Substitutions in an antibody Fv against pulmonary surfactant-associated protein B

The target was pulmonary surfactant-associated protein B from Archelosauria, or possibly one domain of it. The modelled site spanned helices and adjoining loops, with hydrophobic, polar and charged side chains.

Target sequence: NPALCRMCEVAVKAAESLLNNNMTEEEIVHEMEKVCYMLPHGVLGQCKDFVDSYGKAVVVMLLEATNPEVVCIMLKTTVPLSGV

Starting Fv: VH: EVQLQESGPSLVKPSQTLSLTCSVTGDSSSDRLQSWIRKFPGNKLEYMGYINNEDKTFYHPSLKSRISITRDTSKNQYYLQLNSVTTEDTATYYCASNQNIVWGAGTTVTVSS VL: DIVLTQSPATLSVTPGDSVSLSCRASQSVAFLLHWYQQKSHESPRLLIKYASTLLSGIPSRFSGSGSGTDFTLSINSVETEDFGMYFCQQLNSPTRTFGGGTKLEIK

Computed backbone of the complex, before any changes:
Amino acid sequence: NPALCRMCEVAVKAAESLLNNNMTEEEIVHEMEKVCYMLPHGVLGQCKDFVDSYGKAVVVMLLEATNPEVVCIMLKTTVPLSGV
Amino acid sequence: EVQLQESGPSLVKPSQTLSLTCSVTGDSSSDRLQSWIRKFPGNKLEYMGYINNEDKTFYHPSLKSRISITRDTSKNQYYLQLNSVTTEDTATYYCASNQNIVWGAGTTVTVSS
Amino acid sequence: DIVLTQSPATLSVTPGDSVSLSCRASQSVAFLLHWYQQKSHESPRLLIKYASTLLSGIPSRFSGSGSGTDFTLSINSVETEDFGMYFCQQLNSPTRTFGGGTKLEIK
């Protein structure tokens, strides 16, 4: 699913930029949602839905030192309907 | 290869401060969190908290008023302080890193008069 | 706080048996759940991360499944070195709570 992969890549980049700040896991997820407003209106809702559903998992995996390239792969293999 | 070793006193009196050190050797360059976990008599594990590469900490709410996790990057050491201990703090204390793949051997601390 | 309930508390088996260990969360933890093994006088050893990902070096007879609130660790054909304690841990909240454990023992 190209759109879902793109949203995951955006979320990973946003989370990486925020990990080295003095923020809680919840604060990082909240700030990640703001990155969605930089996207075209047609995909803004999809971005916000992705961050609501998977933003915490992205943050947790990165905090646990998961390679950023692997995070989106793992989401595709551990999410129901793996076609996402 | 990363290795962790806990050190500190094995006996602490009630109301005193428990202070432990985690010494890290090997390549820890990819690790983002250093954790402290304890195991009570009876095999119950409690995640106590972590410190990250920017000195941001998280502490378990039940310990928040008494716990401090700090680090010294020049020595590659991490520290646990637990204030005002009681006999309920008797446990084996572990430090862990690298997605909890690497744990120290553990150090048993008894709180007793 | 998220409570993890492991069942059974003790599981007595003969080597060669296949077993399943349960971990149930009081609220969804998505797939953010780890499984650990702890043998007597040893530190915990991570077996499965994120519900189903087997760590390198862990025998393939171990597998994990589940998401949300219900998780299973499976051991196909238990070997004598597998006896010990098994713990689940959730990572969905910063408290990173552990379950109470299942003791796998020889019958």
């Amino acid at each position: 699913n190209p759109a879902l992969c793109r949203m995951c890549e955006v979320a990973v980049k946003a989370a990486e930029s925020l990990l080295n700040n003095n923020m809680t896991e919840e604060e990082i997820v909240h700030e990640m949602e703001k990155v969605c407003y930089m996207l075209p209106h047609g995909v803004l809702g999809q971005c916000k839905d992705f961050v609501d559903s998977y933003g915490k998992a992205v943050v947790v995996m990165l905090l646990e030192a998961t390679n950023p390239e692997v995070v989106c792969i793992m989401l595709k293999t551990t999410v129901p309907l793996s076609g996402v | 290869e990363v290795q962790l070793q806990e050190s500190g006193p094995s006996l602490v009196k009630p109301s005193q401060t428990l202070s432990l050190t985690c010494s890290v050797t090997g390549d820890s360059s990819s690790d983002r969190l250093q954790s402290w976990i304890r195991k009570f008599p009876g095999n119950k594990l409690e995640y106590m908290g972590y410190i990250n590469n920017e000195d941001k900490t998280f502490y378990h709410p039940s310990l928040k008023s008494r716990i401090s996790i700090t680090r010294d990057t020049s020595k590659n050491q991490y520290y646990l302080q637990l204030n005002s201990v009681t006999t309920e703090d008797t446990a084996t204390y572990y430090c862990a890193s690298n997605q909890n793949i690497v744990w120290g051997a553990g150090t048993t601390v008894t709180v007793s008069s | 706080d998220i409570v993890l309930t492991q069942s059974p508390a003790t599981l007595s088996v003969t080597p060669g048996d296949s077993v399943s260990l349960s971990c149930r969360a009081s609220q969804s933890v998505a797939f953010l759940l780890h499984w650990y093994q702890q043998k007597s006088h040893e530190s915990p050893r991570l077996l499965i991360k994120y519900a189903s990902t087997l760590l390198s070096g862990i025998p393939s007879r171990f597998s994990g499944s589940g998401s949300g609130t219900d998780f299973t660790l499976s051991i196909n054909s238990v070997e004598t070195e597998d006896f010990g304690m098994y713990f689940c841990q959730q990572l969905n909240s910063p408290t990173r709570t552990f379950g109470g454990g299942t003791k796998l023992e020889i019958k």

All structures and changes in binding were predicted by computation, and none was checked by measurement. Each variant was made from the parent sequence, meaning the best design up to that point. Antibody residues are marked VH or VL, and numbering is sequential along each chain.

1. The model suggested that VH R32V with VH K56M left affinity far lower than before. In the parent sequence, VH Arg32 lay against target Leu63, and VH Lys56 against target Asn22, Met23 and Thr24. The variant could not be placed reliably on the target, so neither substitution could be singled out.

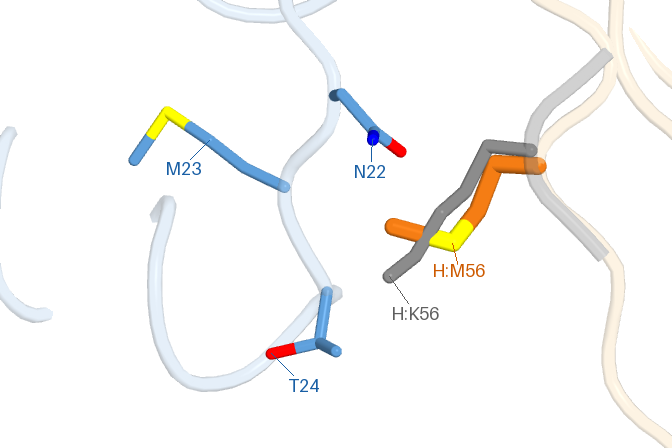
VH K56M beside target Asn22, Met23 and Thr24, with the old side chain gray, the new one orange and target residues blue. Each close-up shows one of several predicted models, with close polar atoms joined by dashes; the text follows the consensus of the predictions, so the two can differ.

2. Applied to the parent sequence, VL A30I was predicted to be roughly binding-neutral. The CDR-L1 alanine had no persistent contact, whereas the larger isoleucine reached target Tyr54. This added packing brought no evident benefit and was not carried forward.

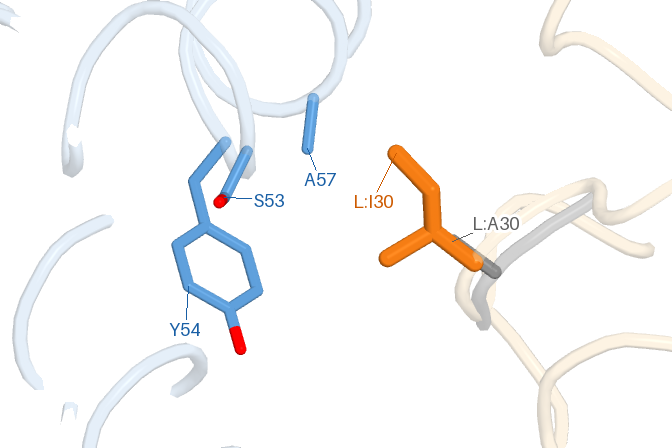
VL A30I with target Ser53, Tyr54 and Ala57.

3. With VH Q99E and VL N92D, interaction with the target was expected to be disfavored. VH Glu99 packed against target Glu64 and Ala65, which glutamine had only grazed, and hydrogen-bonded to Thr66. VL Asp92 kept the backbone hydrogen bond to target Lys56. Added negative charge near an acidic residue may have outweighed the new contacts.

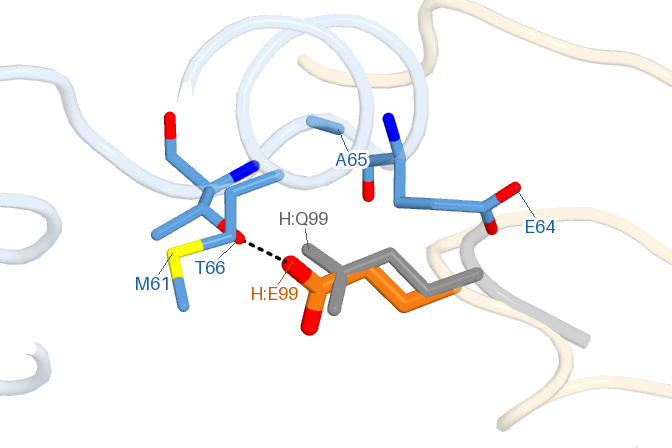
VH Q99E with target Met61, Glu64, Ala65 and Thr66.

4. VH E54S with VH K56T left modelled affinity higher than before, and both entered the parent sequence. The old CDR-H2 residues had rested against target Asn20 and Asn22 to Thr24. VH Ser54 now hydrogen-bonded to the backbone of target Asn20 and Asn21, and VH Thr56 to target Asn22. Short hydroxyl side chains seemed to suit this polar loop, although their contributions were not separated.

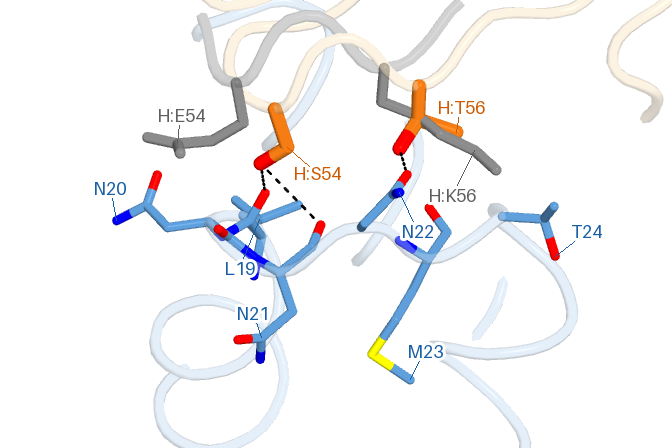
VH E54S and K56T with target Leu19 through Thr24.

5. Applied together, VL F31S and VL Y50I were predicted to disfavor binding. VL Phe31 had covered target Ala57, Met61, Leu75, Thr78 and Val79, whereas serine only brushed Thr78. VL Ile50 retained packing with target Met61 and Met74 and added Thr78. Losing aromatic cover over this largely hydrophobic patch was a plausible cause.

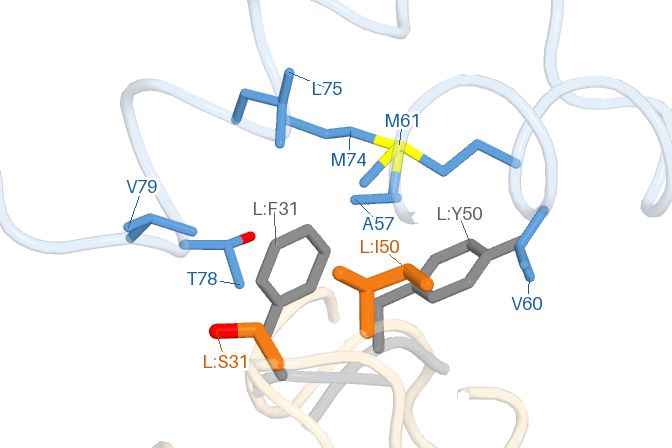
VL F31S and Y50I with target Ala57, Met61, Met74, Leu75 and Thr78.

6. In the variant with VL N92A and VL R96I, the computed interaction was strongly disfavored. VL Asn92 had made a backbone hydrogen bond to target Lys56, and VL Arg96 had formed salt bridges with target Glu25 and Glu64. No dependable arrangement of the new complex emerged, leaving its contacts unknown.

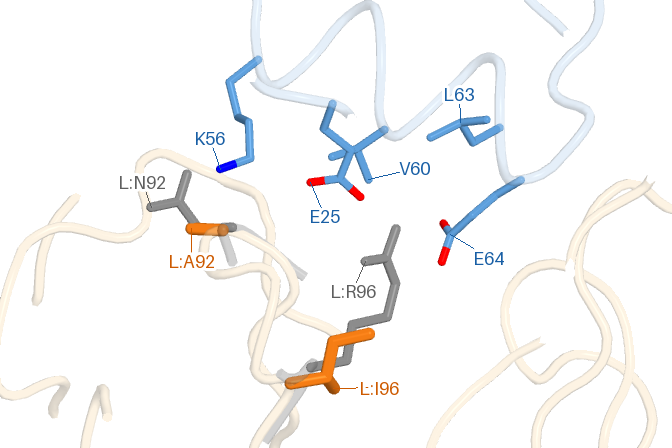
VL N92A and R96I with target Glu25, Lys56 and Glu64.

7. The model suggested that VL R96I alone left affinity far lower. Isoleucine made no lasting contact in place of the salt bridges, and target Glu25 also lost its hydrogen bond from VH Tyr50 and its packing with VL Pro94. This substitution thus sufficed for a large predicted loss, probably because the target glutamates were left without their positive partner.

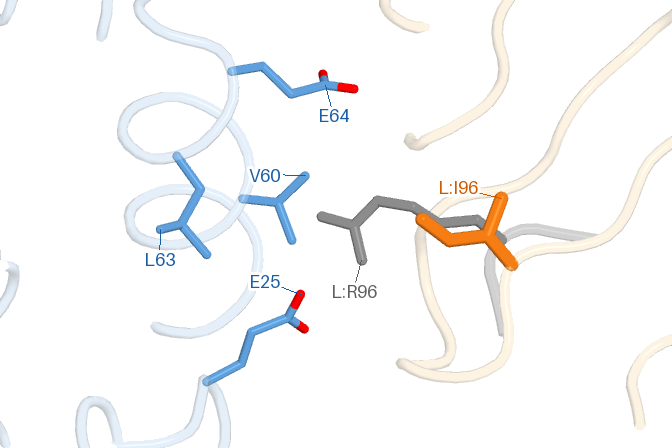
VL R96I with target Glu25, Val60, Leu63 and Glu64.

8. Introduced into the parent sequence, VL Y50P strongly disfavored predicted binding. The CDR-L2 tyrosine had lain against target Met61 and Met74, while proline held no stable contact. Aromatic rings pack well with methionine, and proline may have distorted the loop as well as removing that packing.

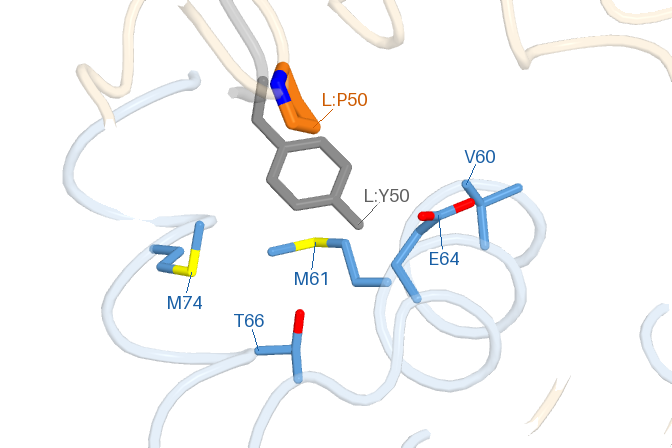
VL Y50P with target Met61, Glu64 and Met74.

9. Under VH R32M, the interaction was expected to be essentially unaffected. The CDR-H1 arginine had touched target Leu19 and Leu63 and hydrogen-bonded to the Leu62 backbone, whereas methionine settled against target Ala65. The arginine's contacts therefore appeared replaceable, though it stayed in the parent sequence.

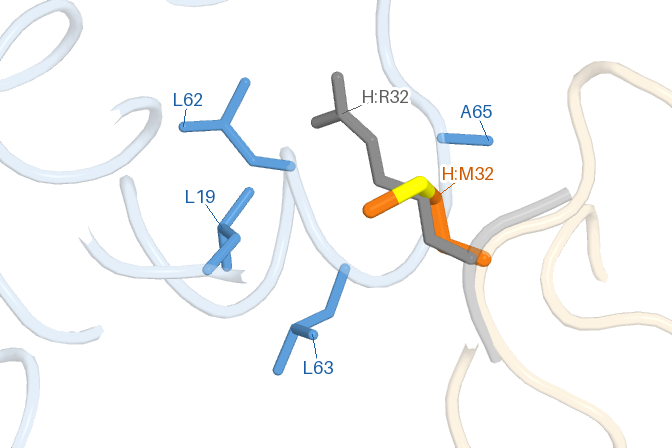
VH R32M with target Leu19, Leu62, Leu63 and Ala65.

10. VH L33I with VL Y50D left computed affinity far lower than before. VH Ile33 scarcely reached target Leu63, against which leucine had packed. VL Asp50 gave up the methionine contacts and put a negative charge near target Glu64, while VL Leu91 and Pro94 lost packing with the target glutamates. Repulsion and poorer packing probably both contributed.

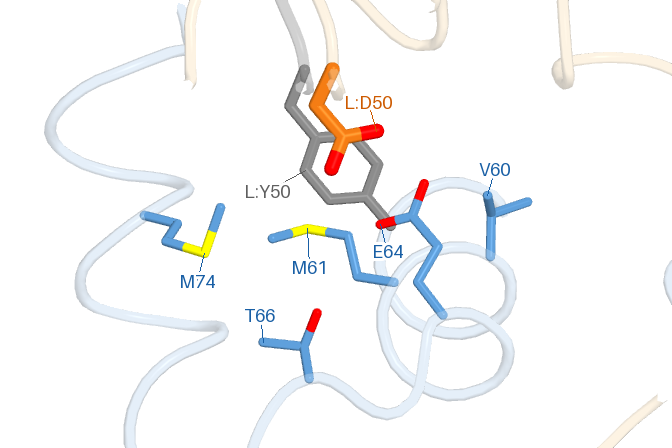
VL Y50D with target Met61, Glu64 and Met74.

11. Applied to the parent sequence, VL L32V and VL R96Y were predicted to disfavor binding strongly. VL Val32 still met target Ala57 and Val60, but VL Tyr96 offered only a hydrogen bond to target Glu25 in place of the salt bridges. Lost charge was the likelier cause, in line with variant 7, although the valine could not be ruled out.

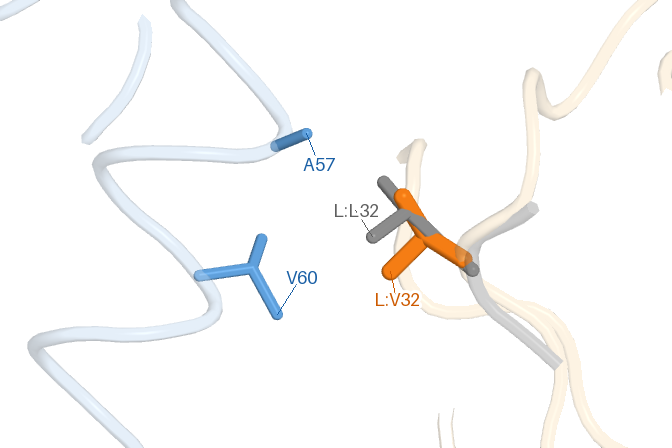
VL L32V with target Ala57 and Val60.

12. In the VH S54L variant, the modelled interaction was disfavored. Leucine leaned on target Asn20 but could not reproduce serine's hydrogen bonds to the Asn20 and Asn21 backbone, and VH Arg32 lost contact with target Leu19. This supported a preference for a small polar residue beside the target loop.

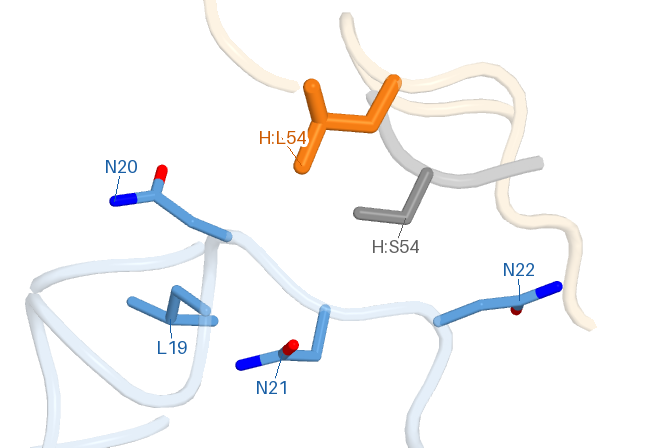
VH S54L with target Leu19 through Asn22.

13. The model suggested that VH Q99L with VL S52G left affinity about where it was, and neither was kept. VH position 99 traded a glancing contact with target Ala65 for one with Glu64, and VL position 52 lost its faint contact with target Thr78. Both seemed peripheral, and some lost packing at VL Leu32 and Leu91 carried no clear cost.

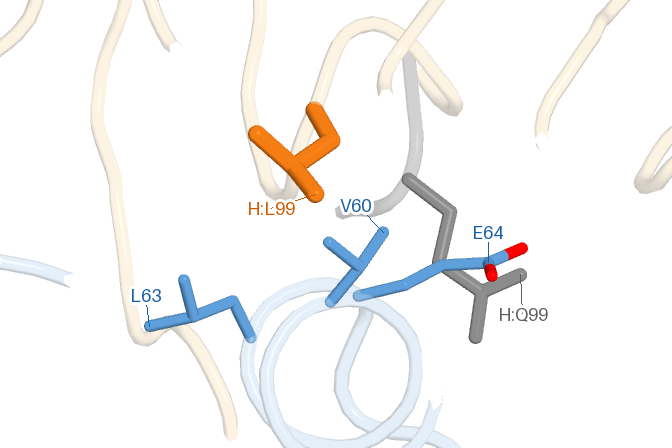
VH Q99L with target Val60, Leu63 and Glu64, the old binder superimposed on the new pose.

14. Applied on its own, VH N52R was predicted to favor binding, and it joined the parent sequence. Asparagine had made no consistent contact, whereas arginine hydrogen-bonded to the backbone of target Leu19, Asn21 and Met23 and packed against Leu63. Its length and guanidinium group probably let it reach backbone carbonyls that asparagine could not. VH Ser54 exchanged its hydrogen bond to target Asn20 for packing, and VL Pro94 gained contact with target Glu26.

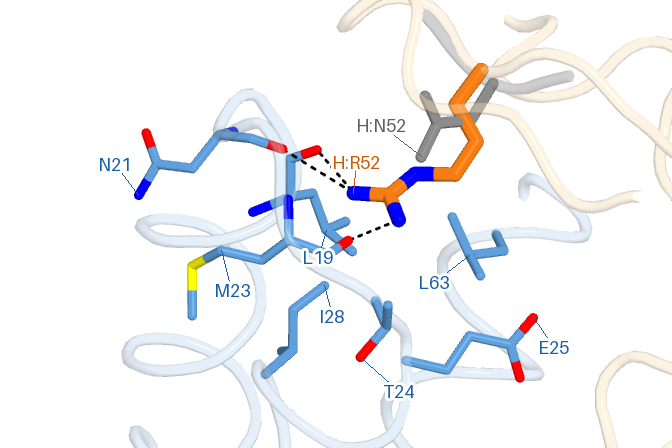
VH N52R with target Leu19, Asn21, Met23 and Leu63.

15. With VH N98G, the interaction was expected to be largely unaffected, and the substitution was not retained. The CDR-H3 asparagine had only skimmed target Glu64 and Ala65, and glycine stayed just within reach of Glu64. The side chain apparently contributed little.

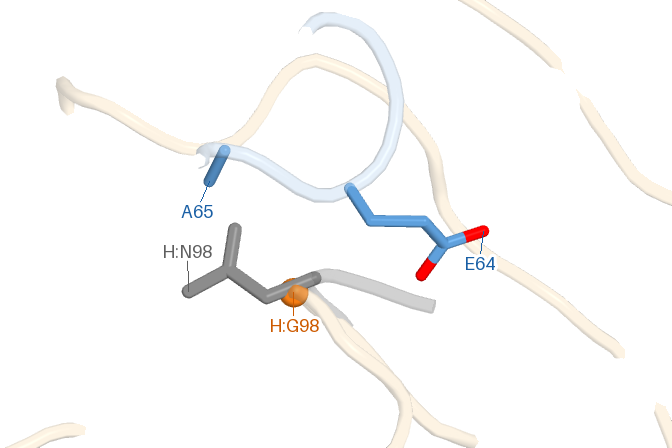
VH N98G with target Glu64 and Ala65.

16. VH Q99D with VL P94S left predicted affinity about where it was, and the parent sequence stood. VH Gln99 had by now hydrogen-bonded to the target Val60 backbone and packed against Leu63 and Glu64, whereas aspartate contacted only the like-charged Glu64. VL Ser94 held target Glu25 and Glu26 more loosely than proline had, while VH Tyr50 gained packing with Glu25. These contacts did not readily explain the neutral result.

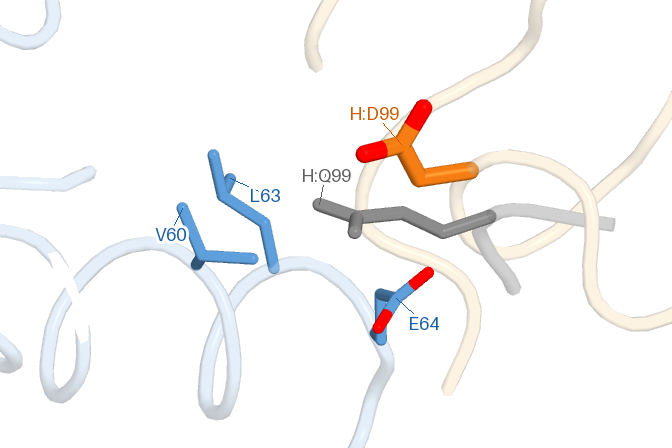
VH Q99D with target Val60, Leu63 and Glu64.

17. Applied together, VL L32N and VL N92Q strongly disfavored modelled binding. VL Asn32 kept leucine's contact with target Ala57 but lost Val60. VL Gln92 preserved the backbone hydrogen bond to target Lys56 and added packing there, while VH Arg52 lost its bond to target Leu19. A polar amide on a hydrophobic surface may have been responsible, but neither substitution was tested alone.

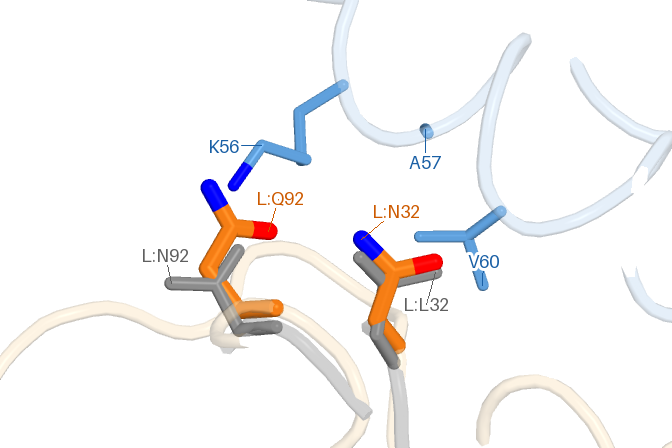
VL L32N and N92Q with target Lys56, Ala57 and Val60.

The best design overall was variant 14, which carried VH N52R, E54S and K56T. Its interface was modelled with confidence, and its predicted binding was far better than that of the starting Fv.

Final Fv: VH: EVQLQESGPSLVKPSQTLSLTCSVTGDSSSDRLQSWIRKFPGNKLEYMGYIRNSDTTFYHPSLKSRISITRDTSKNQYYLQLNSVTTEDTATYYCASNQNIVWGAGTTVTVSS VL: DIVLTQSPATLSVTPGDSVSLSCRASQSVAFLLHWYQQKSHESPRLLIKYASTLLSGIPSRFSGSGSGTDFTLSINSVETEDFGMYFCQQLNSPTRTFGGGTKLEIK

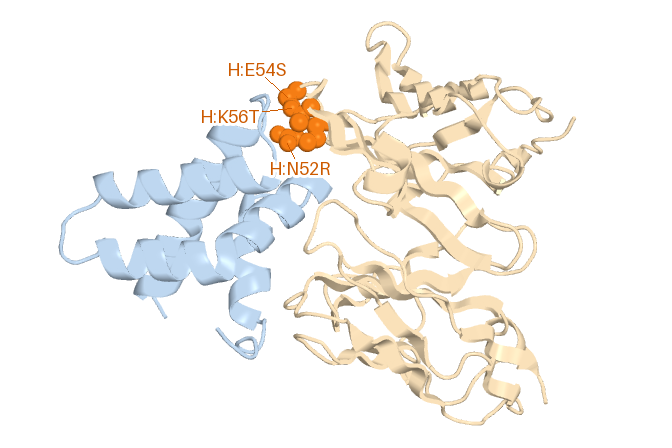
The final complex, with the target pale blue, the binder pale orange and side chains that differ from the start as orange spheres.

Taken together, the predictions favored a binder that matched the chemistry of each part of the site. Along target Leu19 to Met23, where both gains arose, they favored hydrogen-bond donors in CDR-H2: a long arginine at VH 52 and a short serine at VH 54, accompanied by threonine at VH 56. Over the hydrophobic surface of target Ala57, Val60, Met61, Met74 and Leu75, they favored aromatic or aliphatic side chains at VL Phe31, Leu32 and Tyr50, although only the last was changed on its own. Near target Glu25 and Glu64 they favored the positive charge of VL Arg96, which kept its salt bridge with Glu25 in the final model.

The predictions argued against a neutral residue at VL 96, proline at VL 50 and a bulky hydrophobic residue at VH 54. Paired substitutions also cautioned against small polar residues over the hydrophobic surface. Added acids near target Glu64 never helped, though the variant with VH Asp99 was tolerated. Extra contact at the rim, as at VL 30, was not enough to raise predicted affinity.